The target is a thiol-disulfide isomerase/thioredoxin from Planococcus. Its binding site spans a short helical stretch, neighbouring loops and the edge of a strand, and the starting design is a 94-residue helical minibinder. Every structure and binding outcome here is computed rather than measured.

Target sequence: MKSKGVVFVQQLATMDEVKLFEASPDLNFLYVLTTGCGVCHALLPQIEEVFAEYPNIQTRQVNAADISELAGHLSIFTAPVLILFSDGKEILREARFVHIDEFDQKIAKIYKGFYS

Starting design: HLSEEERRLLEEFREKAENLPPEMRRFLEEIVRIIRESRSEEEAFRAMREAARDFYRRYKGSGLRRKIGRFFIENNDFWDDLIDLFLELHRRRR

Binder helices 3 and 4 face the site, gathering nonpolar side chains around target F77 and acidic ones around target R96. Each variant is made from, and compared with, the parent sequence, meaning the best design so far. Mutated residues always belong to the binder.

## Variant 1: R65->Y

R65, in helix 4, rests against target G72. The binder with R65->Y should bind less avidly than the parent sequence. The model cannot place it reliably on the target, so the cause is unclear.

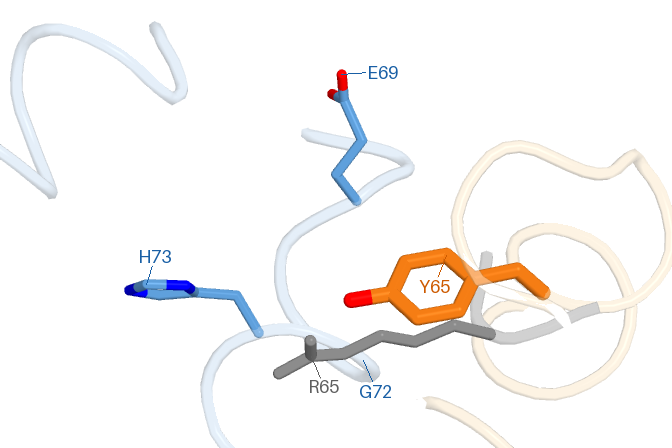
R65->Y near target E69, G72 and H73, with the old side chain gray, the new one orange and target residues blue. The close-ups each come from a single predicted structure, whose polar contacts are dashed; the text counts only contacts that most of the models share.

## Variant 2: F45->L, F72->E, D84->E

F45, in helix 3, touches target F77 and R96. In helix 4, F72 touches F77 and D84 forms a salt bridge with R96. With these mutations included, the binder is expected to underperform the parent. No dependable complex emerges. Putting a charge against the F77 ring may be costly, though no mutation is isolated.

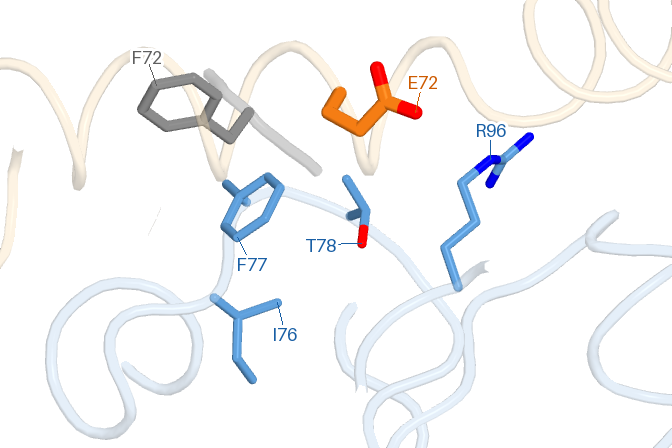
F72->E near target I76, F77, T78 and R96.

## Variant 3: R49->Y, R66->Q, N76->V

R49, in helix 3, touches target F77 and pairs with E90, but lies against the like-charged R93. In helix 4, R66 hydrogen-bonds to target S68 and touches E69, while N76 touches T78 and bonds to the A79 backbone. Together, the mutations weaken predicted binding. The placement is uncertain, and blame cannot be assigned.

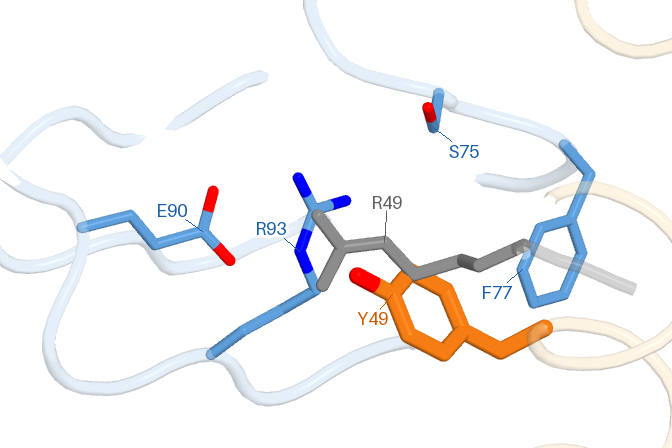
R49->Y near target S75, F77, E90 and R93.

## Variant 4: F45->M, R49->Y, R65->Y

F45 and R49 both touch target F77, and R65 touches G72. In this variant, the binder's modelled hold is stronger, and it becomes the parent.

M45 lies against target F77, A95 and F97, Y49 against S75 and R93, and Y65 hydrogen-bonds to the backbone of G72 and H73. Binder Y56 also settles onto target A71 and S75. Relieving repulsion with R93 may help, but the credit belongs to the set. Since R65->Y loses on its own, its value evidently depends on context.

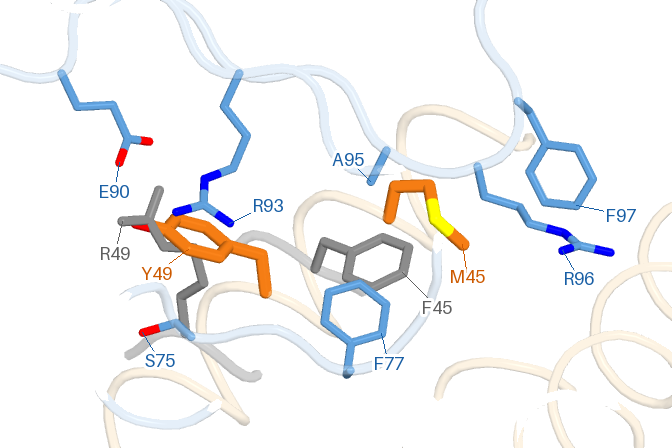
R49->Y and F45->M near target S75, F77, R93, A95 and F97.

## Variant 5: Y49->N

Y49 lies against target S75 and R93. Relative to the parent, Y49->N makes the predicted interaction far weaker. No convincing arrangement is found. Asparagine is probably too short and polar to replace the ring's broad contact.

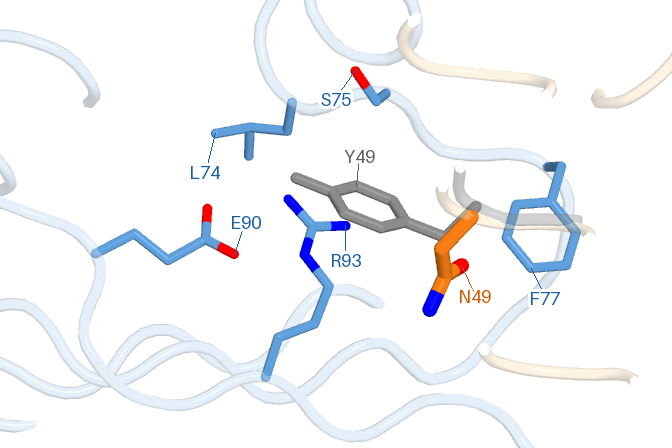
Y49->N, overlaid on the parent's pose, near target S75, F77 and R93.

## Variant 6: R66->Y

R66 now hydrogen-bonds to target S68 and forms a salt bridge with E69. Carrying R66->Y, the binder is predicted to attach more firmly, and the mutation is kept. Y66 rests on both residues, while binder M45 and I83 pick up contact with target R96. A ring covering this patch may be worth more than a salt bridge that competes with water.

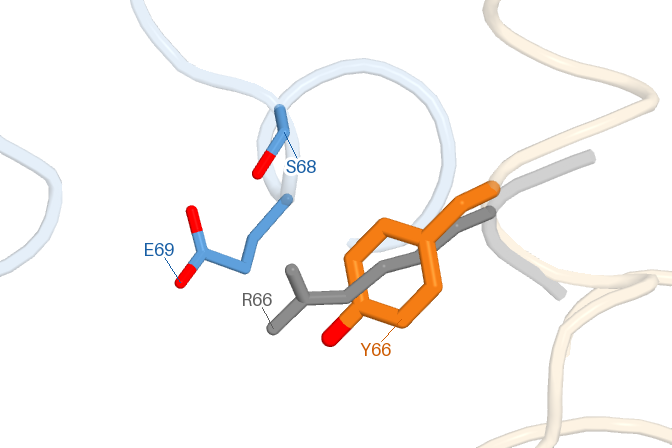
R66->Y beside target S68 and E69.

## Variant 7: F72->M

F72 touches target F77. The binder with F72->M should bind more avidly than the parent, and replaces it. M72 reaches both F77 and T78. Binder F27 and I31 close in on F77 as M45 and A52 withdraw, and R53 meets target S75. Flexible methionine plausibly lets the nonpolar cluster fit better around the ring.

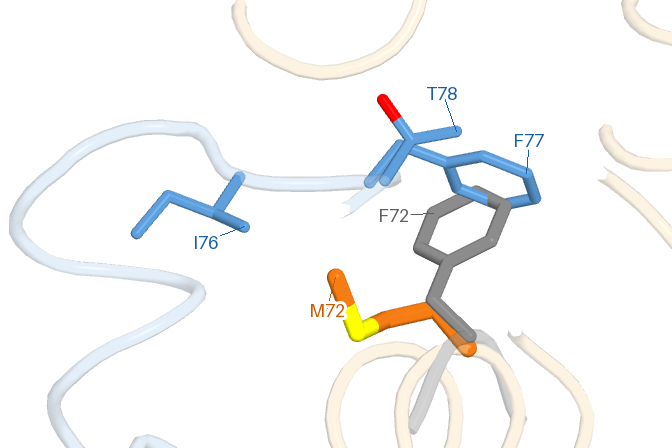
F72->M near target I76, F77 and T78.

## Variant 8: R53->G

R53, in helix 3, leans on target S75. As long as R53->G is included, the binder is expected to underperform the parent. Glycine hardly reaches S75. Lost contact and glycine's poor helix-forming tendency are both plausible causes.

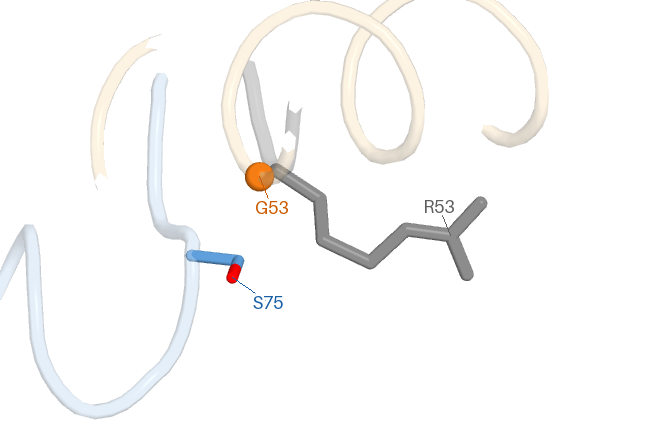
R53->G beside target S75.

## Variant 9: M72->F, D80->A, L87->F

In helix 4, M72 touches target F77 and T78, D80 pairs with R96, and L87 has no lasting target contact. These mutations leave predicted binding about as it is, so the parent stays. F72 touches only F77, A80 rests on R96, and F87 remains off the interface. Reversing the favorable F72->M without a net cost suggests that another mutation compensates.

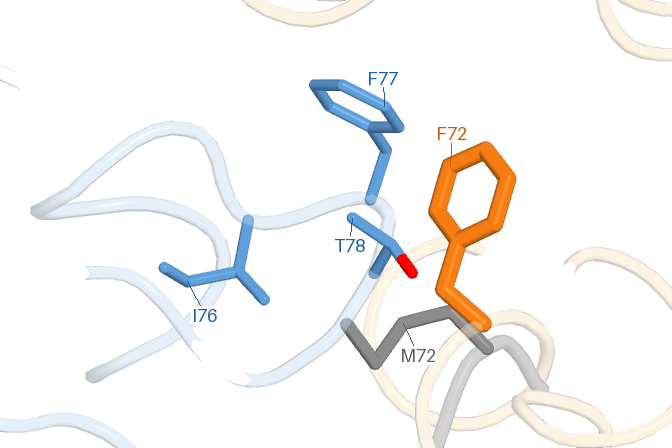
M72->F near target I76, F77 and T78.

## Variant 10: E30->R

E30, in helix 2, makes no persistent contact with the target. In the E30->R variant, the modelled hold is essentially unchanged, and the mutation is not kept. R30 also stays clear, which probably explains why the charge reversal matters little.

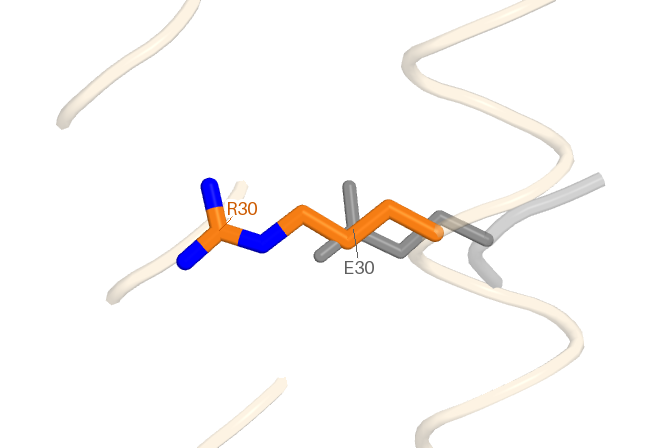
E30->R, with no target residue close enough to be drawn.

## Variant 11: Y56->I

Y56, in helix 3, lies across target A71, G72 and S75 and hydrogen-bonds to the I76 backbone. Relative to the parent, Y56->I makes the computed interaction far weaker. The binder finds no well-defined position. Isoleucine is hydrophobic, but lacks the flat ring and hydroxyl that seem to suit this spot.

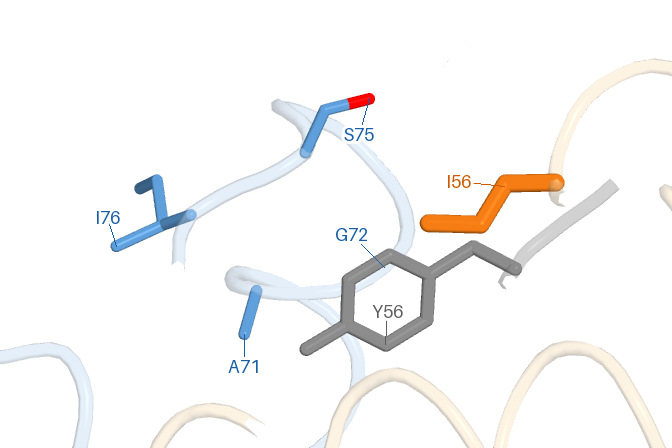
Y56->I near target A71, G72, S75 and I76.

## Variant 12: A52->L

A52, in helix 3, only grazes target S75 and F77. Carrying A52->L, the binder is predicted to attach far less firmly. L52 does contact F77, but binder F27 and I31 lose that ring and R53 leaves S75. Leucine probably crowds a tight space, so an added contact need not mean a better fit.

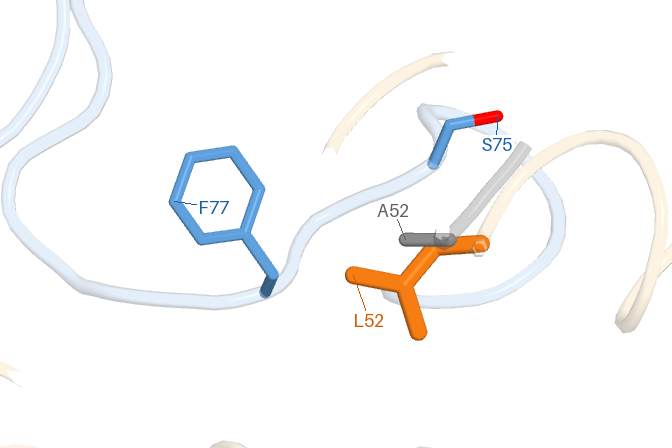
A52->L beside target S75 and F77.

## Variant 13: R53->K, Y66->E, K67->E

R53 touches target S75, Y66 covers S68 and E69, and neighbouring K67 has no regular partner on the target. This binder should bind less avidly than the parent. K53 scarcely meets S75, and E67 stays clear. E66 hydrogen-bonds to S68 but brings negative charge close to E69. That repulsion and the thinner S75 contact may both contribute.

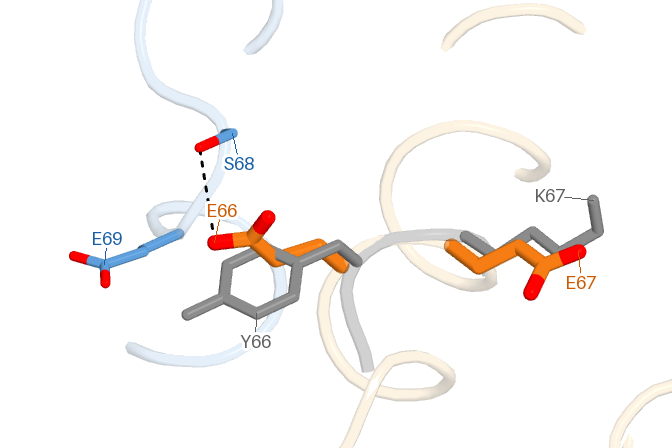
Y66->E and K67->E near target S68 and E69.

## Variant 14: Y56->K, Y65->F, I73->V

Y56 and Y65 both touch target G72, and bond to the backbone of I76 and H73 respectively. I73, in helix 4, touches target A64 and A65. With these mutations included, the binder is expected to fall far behind the parent. Its position cannot be modelled reliably. Both tyrosine hydroxyls are gone, though variant 11 suggests that losing Y56 could be enough.

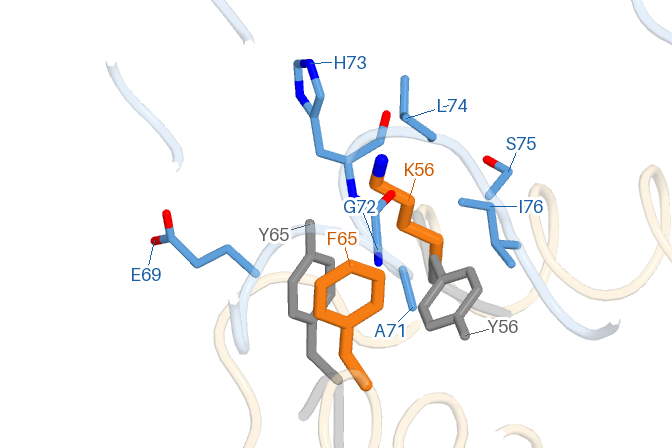
Y56->K and Y65->F, overlaid on the parent's pose, near target G72, H73, S75 and I76.

## Variant 15: Y56->A

Y56 spans target A71, G72 and S75 and bonds to the I76 backbone. Y56->A greatly weakens predicted binding, leaving no trustworthy complex. As a small side chain fares badly too, the trouble with isoleucine probably lies in losing tyrosine's contacts more than in a clash.

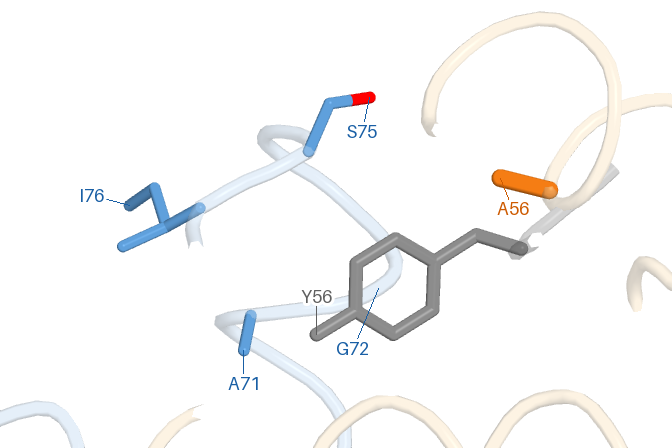
Y56->A near target A71, G72, S75 and I76.

## Variant 16: E41->R, Y66->L, D77->E

E41, in helix 3, pairs with target R96 and touches F97. Y66 covers target S68 and E69, and binder D77 only brushes target G36. In this variant, the modelled hold is weaker. The binder shifts, with R41 still on F97, L66 still on S68 and E69, and E77 just reaching R96. Trading a salt bridge for a like charge may hurt, as may the smaller side chain at 66, but neither is isolated.

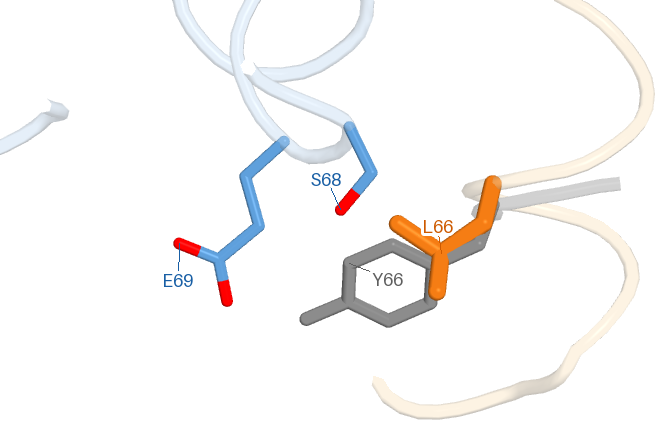
Y66->L beside target S68 and E69.

## Variant 17: D80->A

D80 forms a salt bridge with target R96. Relative to the parent, D80->A makes the predicted interaction stronger, and it is kept. The binder shifts, and A80 nestles against R96 and F97. Binder E41 trades its R96 salt bridge for a hydrogen bond to target H99, while M45 gains F77 and F97. A small nonpolar side chain probably allows a closer approach to F97, and may be the compensation in variant 9.

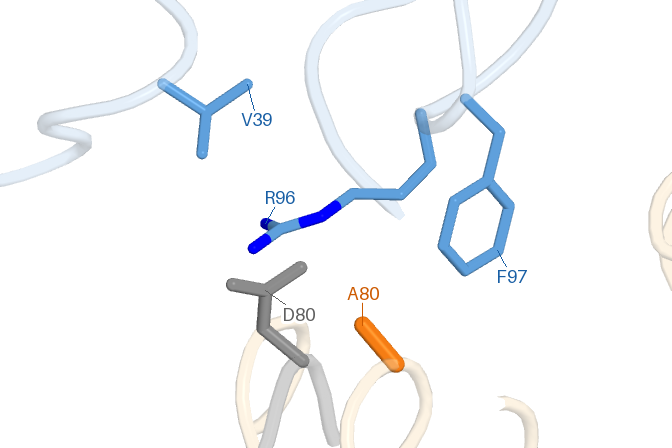
D80->A near target V39, R96 and F97.

## The resulting design

Variant 17 is the best overall, with a confidently modelled interface and far better predicted binding than the start. It carries F45->M, R49->Y, R65->Y, R66->Y, F72->M and D80->A.

Final design: HLSEEERRLLEEFREKAENLPPEMRRFLEEIVRIIRESRSEEEAMRAMYEAARDFYRRYKGSGLYYKIGRFMIENNDFWADLIDLFLELHRRRR

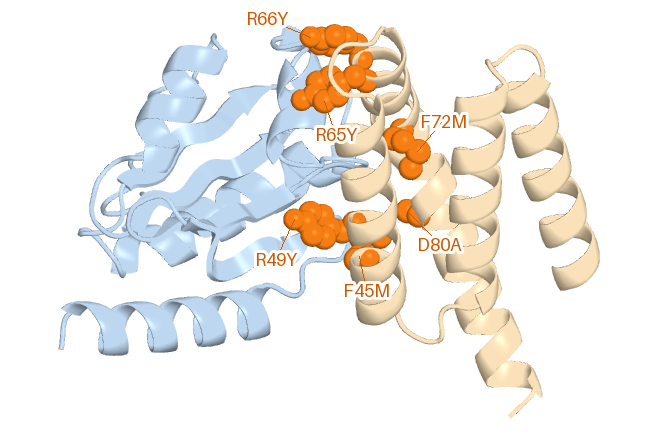
The final complex, with the target pale blue, the binder pale orange and side chains that differ from the start as orange spheres.

The predictions favor a snug nonpolar cradle for target F77, formed by binder M45, M48, Y49, A52, M72 and I73. Position 52 appears to need a small side chain, and flexible methionine does better than phenylalanine at 72. Target F97 offers a second nonpolar patch, met by binder M45, A80 and I83, while binder N76 and D77 supply polar partners for target R96.

From target S68 to I76, the predictions favor tyrosines. Binder Y56 lays its ring over small residues and bonds to the backbone, and every replacement tried fares far worse. Y49 covers target S75 and R93, helped at S75 by the long side chain of R53, and Y66 covers S68 and E69. Y65 adds a backbone hydrogen bond, but is supported only alongside M45 and Y49.

The models argue against replacing Y56, shrinking Y49 or R53, and enlarging A52. Less certainly, they disfavor charge against target F77 and like charges beside E69 or R96. Salt bridges need not be preserved for their own sake, since at binder positions 66 and 80 an uncharged side chain is predicted to serve better.